# Designing a nanobody against a 2OG-Fe(II) oxygenase

The target is a 2OG-Fe(II) oxygenase, or possibly one domain of it.

Target sequence: MNPVIIDGFLKHDEFKKLQTYMMSPDFQWRFMPVISHINEKGNKFQFVHLFYQNCKPISPDYSILTPVFRAINMKSLYRIKSNLLTRTPEIVENDFHYDVSDFTPEQAKHWTTSILYINSNNGYTKFETGEKIESVENRLITFSANLRHTGASCSDERSRVVINFNYFT

Starting nanobody: EVQLVESGGGVVQPGGSLRLSCAASGSISSRRIMAWYRQAPGKQRELVALIAGSSYTYSADSVKGRFTISRVNAKDTVYLQMNSLRPEDTALYYCYMEEFLTLPGKDYWGQGTLVTVSS

This is the structural model for those sequences.
């Protein structure tokens, strides 16, 4: 199943407010010494900001996501997490994964994953089927959570930033 | 409830400069997004410049290099420095502030200040 791609997802001014704040020094990122799993090779790391988990908002910045909630009818939220991958000299693909590792494949097929790209860069999302989705600002992609995928770092910007939404519709 | 009062608008010749001020009735130190919008006659309101957090900014392409947004928390005031003004900059300019420490977040608009650039 191919992801659904929407470019220009948010209204321009709403997207610029979200982007500018998330890319500012005041937006808080937490260092994570793993990307996909604890046994991955290469000493990989990322930075995360957790907006929603355990059936509640966790971030004081949660309401910045209001334009997304107006545009997507998310009946039940599981997790909202933003990820920052720092620039690497060459693009680095990470291990394929499911976003919700607690679910069996049967459970996962009932969940929806959306990724909102915050900045344009030469990194990408790659699906197990081989498809690559370029990082284009204000692009939303939507796919079933049972589809394995990975992120790739960028080499042409300081970072690659996305917001990952896991929900029921 | 926070009130926003713009000032500094007026009539100016092309190539001139103006500085708009937006005074808030309460502390702006917790405001994470502050912006200036403008609306020209017969057009939709558009984002001109925004400041996120303390100092990180964005400006629309039409004003980039000419307009600068800034904030001074001690004065609870946001500024828009407008240089090299052009007739197409003629508009009603609105101050905007967003607070999202609450759920849901709140946004605030001023009443606007008129800038006229005579040709």
């Amino acid at each position: 199943m191919n992801p659904v791609i929407i470019d220009g997802f948010l209204k321009h001014d709403e997207f610029k407010k979200l982007q500018t704040y998330m890319m500012s020094p005041d937006f808080q990122w937490r260092f994570m010494p793993v990307i996909s799993h604890i046994n991955e090779k290469g000493n990989k790391f990322q930075f995360v900001h957790l907006f929603y988990q355990n059936c509640k908002p966790i971030s004081p910045d949660y309401s910045i996501l209001t334009p997304v909630f107006r545009a997507i009818n998310m009946k039940s939220l599981y997790r909202i997490k933003s990820n920052l991958l720092t620039r690497t000299p060459e693009i680095v693909e990470n291990d394929f994964h499911y976003d919700v590792s607690d679910f069996t494949p049967e459970q996962a097929k009932h969940w929806t994953t959306s990724i909102l790209y915050i900045n344009s860069n030469n990194g990408y999302t790659k699906f197990e089927t081989g498809e690559k989705i370029e990082s284009v600002e204000n692009r939303l992609i939507t796919f079933s959570a049972n589809l394995r995928h990975t992120g790739a770092s960028c080499s042409d910007e300081r970072s690659r930033v996305v917001i990952n939404f896991n929900y029921f519709t | 409830e926070v009130q926003l009062v713009e000032s500094g608008g007026g009539v100016v010749q092309p190539g001139g400069s103006l500085r708009l001020s937006c005074a808030a009735s309460g502390s702006i130190s917790s405001r994470r997004i502050m912006a200036w919008y403008r609306q020209a006659p017969g057009k939709q309101r558009e984002l001109v410049a925004l400041i996120a957090g303390s100092s990180y900014t964005y400006s629309a392409d039409s004003v980039k290099g000419r307009f600068t947004i800034s904030r001074v928390n001690a004065k609870d005031t946001v500024y828009l420095q407008m240089n090299s003004l052009r007739p197409e900059d003629t508009a009603l300019y609105y101050c905007y502030m967003e607070e999202f420490l609450t759920l849901p977040g709140k946004d605030y608009w001023g009443q606007g200040t008129l800038v006229t650039v005579s040709s």

The site on the target includes a helix running from His12 to Met23, the following loop through Asp26, and a second stretch of loop and helix around Ser63. Numbering is sequential along each chain and follows no antibody scheme.

Every structure and binding effect described here is computed, not measured. Each mutant is compared with the reference, the best design so far.

## Leu50 to Phe, Phe100 to Tyr

Changing Leu50 to Phe and Phe100 to Tyr is predicted to impair binding severely. In the reference, Leu50 of CDR2 lies against target Lys16, Lys17 and Thr20, and Phe100 of CDR3 against target Tyr21 and Ile64. The mutant cannot be placed reliably, so its contacts offer no explanation.

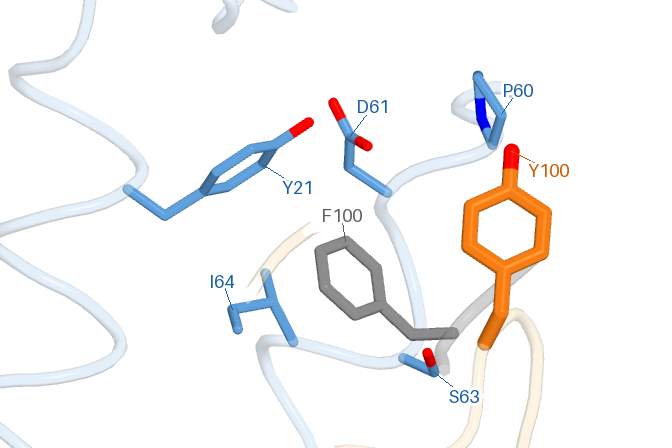
Phe100 to Tyr, overlaid on the reference pose, with the old side chain gray, the new one orange and target residues including Tyr21 and Ile64 blue. Throughout, dashed lines are the polar contacts of just the one model drawn; a bond that most other predictions lack is treated as absent in the text.

## Tyr58 to Val, Phe100 to Tyr

With Tyr58 to Val and Phe100 to Tyr, the mutant ranks far worse. Tyr58 of CDR2 hydrogen-bonds to target His12 and rests on Lys16 and Thr20. Valine lacks both its hydroxyl and its reach, but no trustworthy pose emerges, and neither change can be blamed alone.

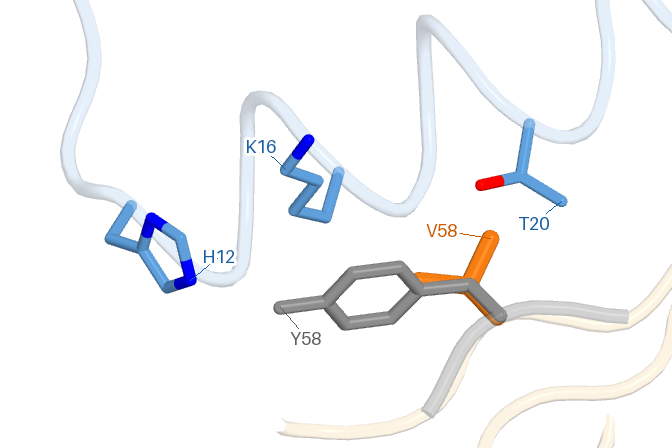
Tyr58 to Val, overlaid on the reference pose, near target His12, Lys16 and Thr20.

## Tyr96 to Leu, Phe100 to Val

Tyr96 to Leu with Phe100 to Val ranks about the same and is not kept. Position 96 loses its hydrogen bond and packing with target Lys17. Val100 retains a backbone hydrogen bond to target Ser63 but none of the ring's packing. A new salt bridge from binder Asp107 to target Lys17 may compensate.

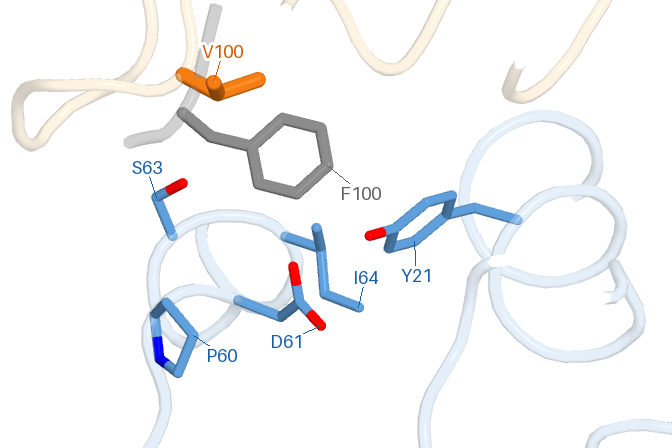
Phe100 to Val beside target Tyr21, Ser63 and Ile64.

## Ser54 to Ile, Tyr58 to Phe

Together, Ser54 to Ile and Tyr58 to Phe are expected to reduce affinity. Position 54 gives up its backbone hydrogen bond to target Asp26. Phe58 still meets target Lys16 but loses His12 and Thr20. Either loss of a polar group could contribute.

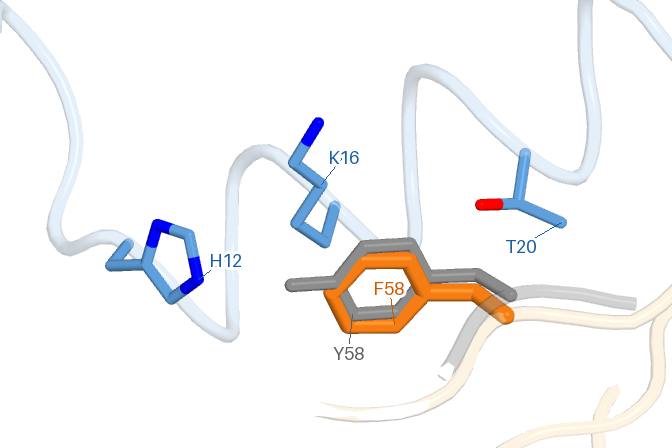
Tyr58 to Phe beside target His12, Lys16 and Thr20.

## Tyr96 to Arg, Leu103 to Arg

The mutant carrying Tyr96 to Arg and Leu103 to Arg scores below the reference. Arg96 forms a salt bridge with target Asp13 but brings positive charge close to Lys17, the tyrosine's former partner. Arg103 abandons leucine's packing against target Tyr62 and Ser63. Repulsion and lost packing plausibly outweigh the new bridge.

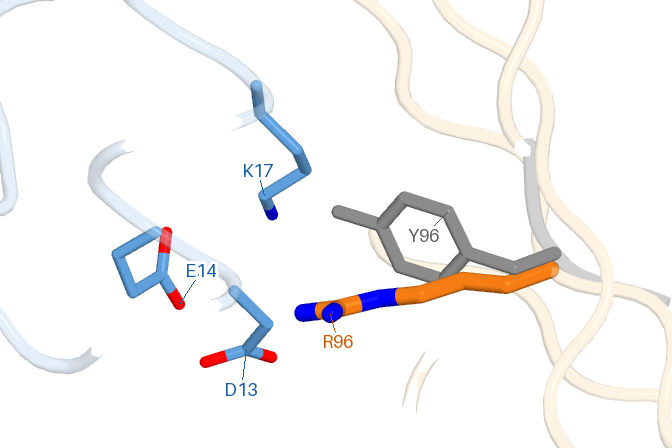
Tyr96 to Arg near target Asp13, Glu14 and Lys17.

## Arg32 to Ile, Ile33 to Asp

Arg32 to Ile and Ile33 to Asp, both in CDR1, are together predicted to impair binding greatly. Arg32 makes hydrogen bonds to target Tyr21 and the Pro60 backbone, plus a salt bridge with Asp61. Ile33 covers target Lys17 and Tyr21. Burying a charge there may be costly, though there is no dependable pose to check.

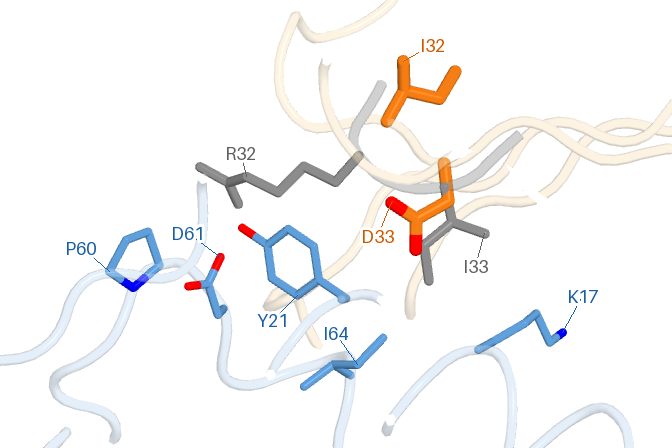
Arg32 to Ile and Ile33 to Asp, overlaid on the reference pose, near target Lys17, Tyr21 and Asp61.

## Arg32 to Lys, Gly105 to Ser

Changing Arg32 to Lys and Gly105 to Ser is predicted to improve binding, and this mutant becomes the reference. Lys32 keeps only the packing against target Tyr21. Where glycine merely grazes target Ser63, Ser105 settles against it and adds a backbone hydrogen bond to Thr66. The backbone of binder Thr102 also bonds to target Ser63. The CDR3 gains may outweigh the CDR1 losses, but neither change is tested alone.

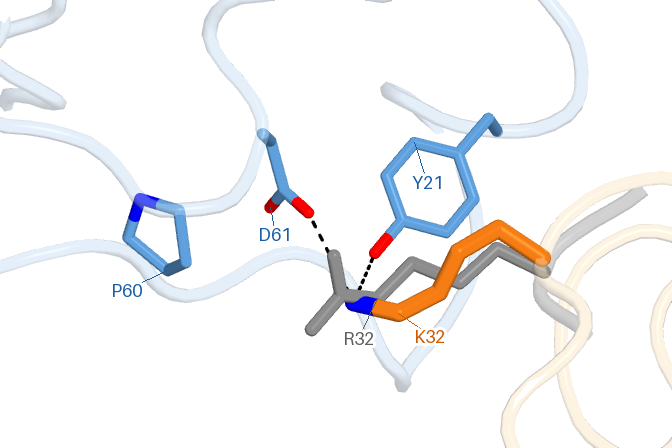
Arg32 to Lys beside target Tyr21, Pro60 and Asp61.

## Ser55 to Thr, Pro104 to Ile

Ser55 to Thr with Pro104 to Ile scores level with the reference and is set aside. Neither residue at 55 holds a lasting contact. Position 104 trades packing against target Thr66 for a backbone hydrogen bond to Ser63, while binder Leu103 shifts from target Tyr62 and Ser63 to Pro57. These exchanges seem to cancel.

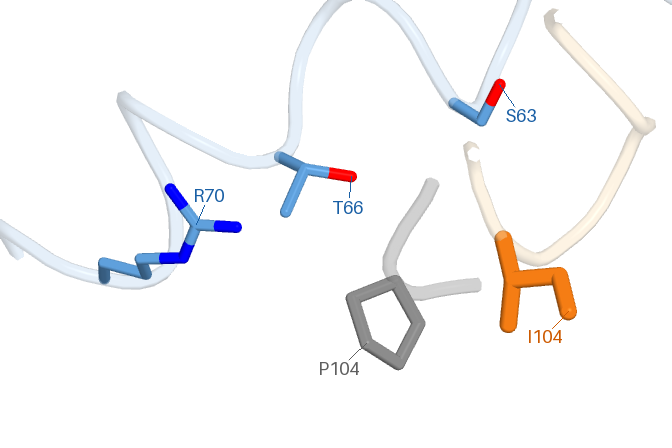
Pro104 to Ile near target Ser63, Thr66 and Arg70.

## Ile33 to Val, Pro104 to Ile

Expected affinity is essentially unchanged by Ile33 to Val with Pro104 to Ile, so the reference stands. The smaller Val33 preserves contact with target Lys17 and also meets Tyr21. Ile104 again swaps target Thr66 for a backbone bond to Ser63.

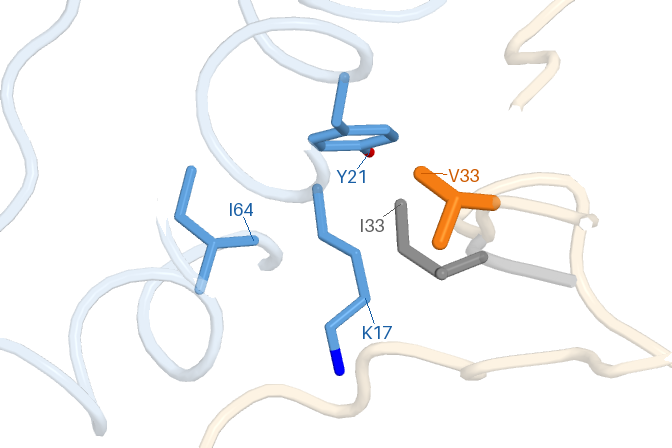
Ile33 to Val beside target Lys17, Tyr21 and Ile64.

## Tyr56 to Ser, Tyr58 to Asp

With Tyr56 to Ser and Tyr58 to Asp, the mutant ranks about the same and is not adopted. Tyr56 spans target Thr20, Met23, Ser24 and Pro25, whereas serine reaches only Ser24. Asp58 loses the bond to target His12 and just brushes Lys16 and Thr20. Binder Ser54 gains a hydrogen bond to target Asp26, but the contacts do not fully explain this tolerance.

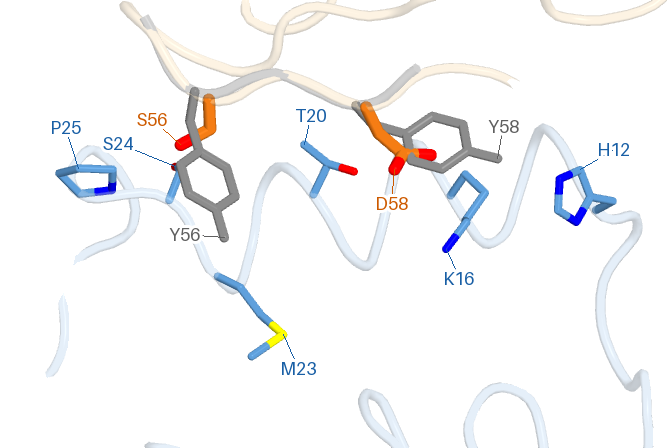
Tyr56 to Ser and Tyr58 to Asp near target His12, Lys16, Thr20 and Ser24.

## Phe100 to Tyr, Thr102 to Arg

Combining Phe100 to Tyr with Thr102 to Arg is expected to reduce affinity sharply. The ring at 100 leaves target Tyr21, Ser63 and Ile64 for Asp61. Position 102 exchanges its backbone bond to target Ser63 for hydrogen bonds to the backbone of Pro57 and Ser59. CDR3 appears to be drawn away from its hydrophobic patch.

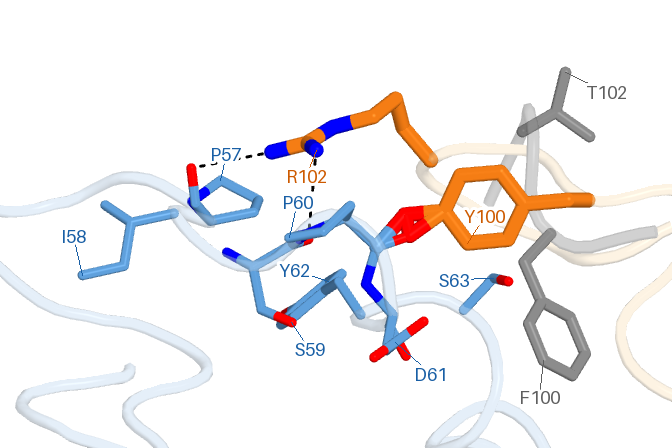
Phe100 to Tyr and Thr102 to Arg along target Pro57 through Ser63.

## Tyr56 to Ser, Phe100 to Tyr

Tyr56 to Ser with Phe100 to Tyr leaves predicted binding much as it is, and the reference stays. Ser56 again touches only target Ser24. Tyr100 loses target Tyr21 but remains on Ser63 and Ile64, while binder Lys32 and Ser54 gain hydrogen bonds. Tyrosine at 100 can thus be tolerated, so its effect probably depends on the accompanying changes.

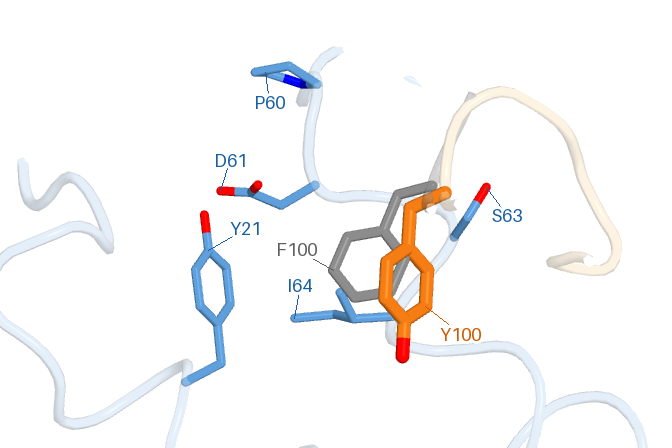
Phe100 to Tyr beside target Tyr21, Ser63 and Ile64.

## Ile33 to Trp, Ser105 to Tyr

The pairing of Ile33 to Trp and Ser105 to Tyr scores far below the reference. Trp33 extends beyond target Lys17 to Tyr21 and Ile64 and bonds to the Lys17 backbone. However, binder Leu50, Tyr96 and Phe100 each lose some packing, and Tyr105 touches target Thr66 without serine's backbone bond. The added bulk may displace neighboring residues.

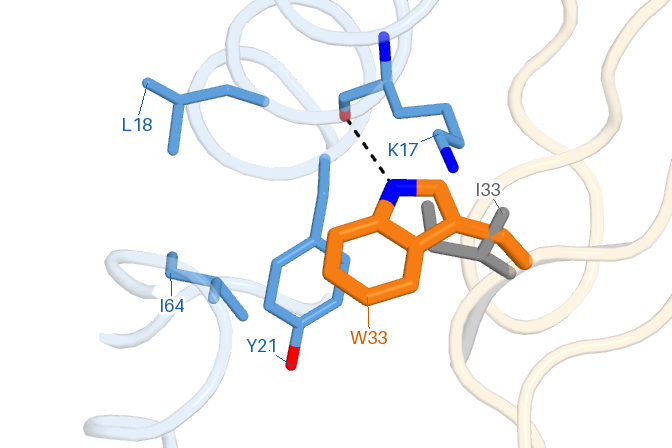
Ile33 to Trp among target Lys17, Leu18, Tyr21 and Ile64.

## Leu103 to Ile, Pro104 to Val

Leu103 to Ile with Pro104 to Val ranks alongside the reference and is not carried forward. Position 103 moves from target Tyr62, Ser63 and Phe69 to Pro57. Positions 104 and 105 both let go of target Thr66, perhaps offset by new backbone bonds from binder Leu101 and Val104 to target Ser63.

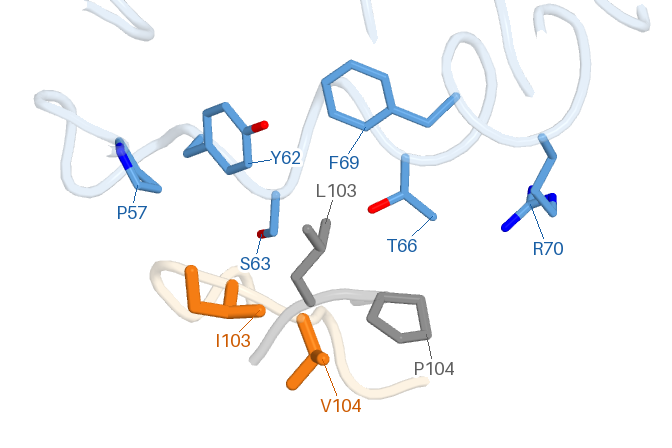
Leu103 to Ile and Pro104 to Val near target Pro57, Tyr62, Ser63 and Thr66.

## Gly53 to Lys, Phe100 to Asp

Changing Gly53 to Lys and Phe100 to Asp is predicted to impair binding. Lys53 turns a glancing contact with target Asp26 into packing and a backbone hydrogen bond. Asp100 holds none of phenylalanine's contacts, and binder Ala52 comes off target Thr20 and Tyr21. A carboxylate probably suits the surface of target Tyr21 and Ile64 poorly.

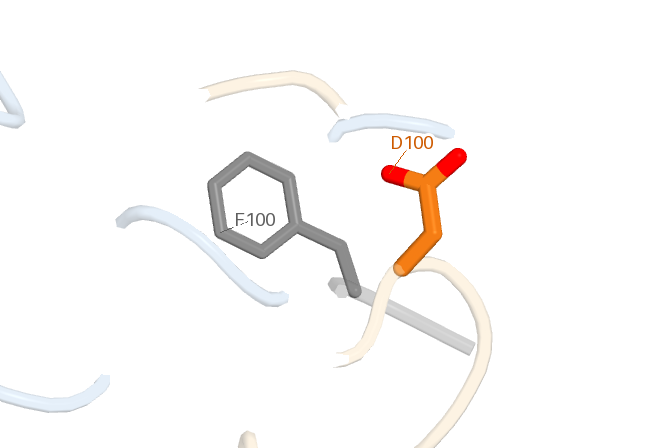
Phe100 to Asp, with the reference binder overlaid on the new pose and no target residue near enough to draw.

## Ser30 to Arg, Leu101 to Gly

Together, Ser30 to Arg and Leu101 to Gly are expected to enhance affinity, and both enter the reference. Neither original residue engages the target steadily. Arg30 only skims target Asp26, while the Gly101 backbone hydrogen-bonds to target Ser63, including its main chain. Binder Leu103 now also reaches target Thr66, although Thr102 loses its bond. Glycine's flexibility may let CDR3 fit more closely, but Arg30 could contribute too.

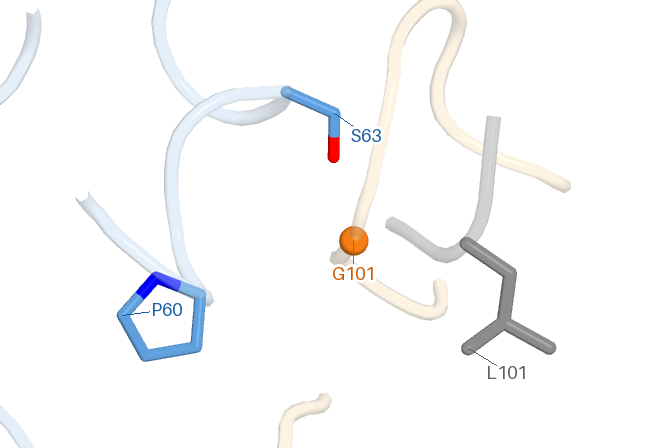
Leu101 to Gly beside target Pro60 and Ser63.

## Tyr56 to Ile, Tyr58 to Phe

With Tyr56 to Ile and Tyr58 to Phe, the mutant ranks worse. Ile56 covers the same target residues as tyrosine, but Phe58 cannot hydrogen-bond to target His12, and binder Gly101 loses its bonds to target Ser63. Since the Asp58 mutant forgoes the His12 bond without penalty, polarity at 58 may matter more than that particular bond.

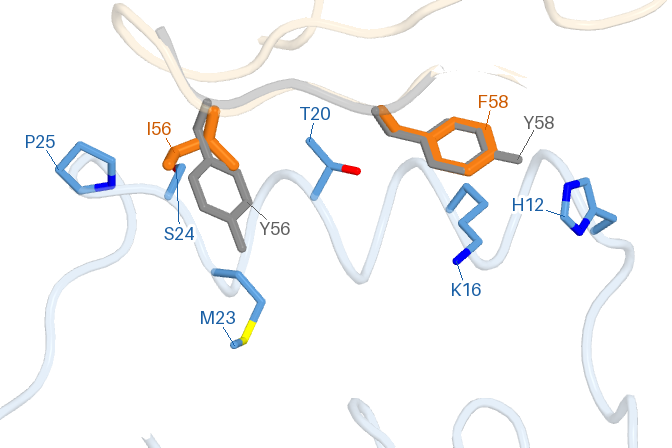
Tyr56 to Ile and Tyr58 to Phe near target His12, Lys16, Thr20 and Met23.

## The final design

The best design combines Ser30 to Arg, Arg32 to Lys, Leu101 to Gly and Gly105 to Ser. It ranks far better than the start, and its interface is predicted with confidence.

Final nanobody: EVQLVESGGGVVQPGGSLRLSCAASGSISRRKIMAWYRQAPGKQRELVALIAGSSYTYSADSVKGRFTISRVNAKDTVYLQMNSLRPEDTALYYCYMEEFGTLPSKDYWGQGTLVTVSS

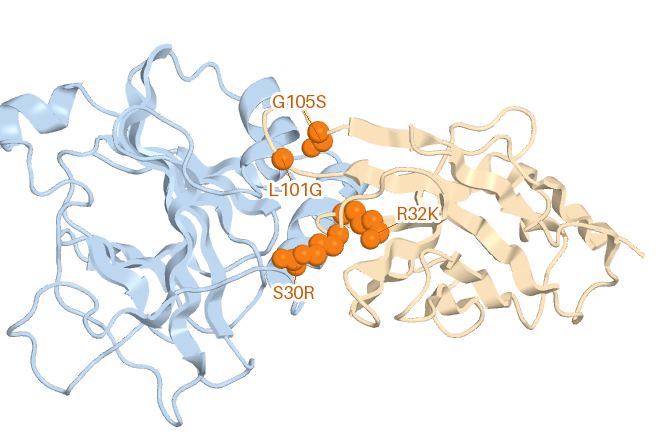
The final complex, with the target pale blue, the binder pale orange and side chains that differ from the start as orange spheres.

## What this target wants from a binder

Along the target helix, the predictions favor modest hydrophobic side chains at binder positions 33, 50 and 52. Polar partners flank them: binder Tyr96 and Glu98 for target Lys17, and binder Tyr37 for target Asp13. Elsewhere in the final model, binder Arg31 supplies the salt bridge to target Asp61.

In CDR3, they favor a hydrophobic residue at 100 facing target Tyr21 and Ile64, and leucine at 103 against target Tyr62 and Phe69. Small residues at 101 and 105 appear to help the loop hydrogen-bond to target Ser63 and Thr66. In CDR2, Tyr56 and Tyr58 cover much surface, yet small polar replacements are tolerated.

Because every change is tested in a pair, the cautions are inferences. The predictions argue against charge at 100, arginine at 96, 102 or 103, aspartate at 33, large rings at 33, 50 or 105, and wholly nonpolar residues at 58.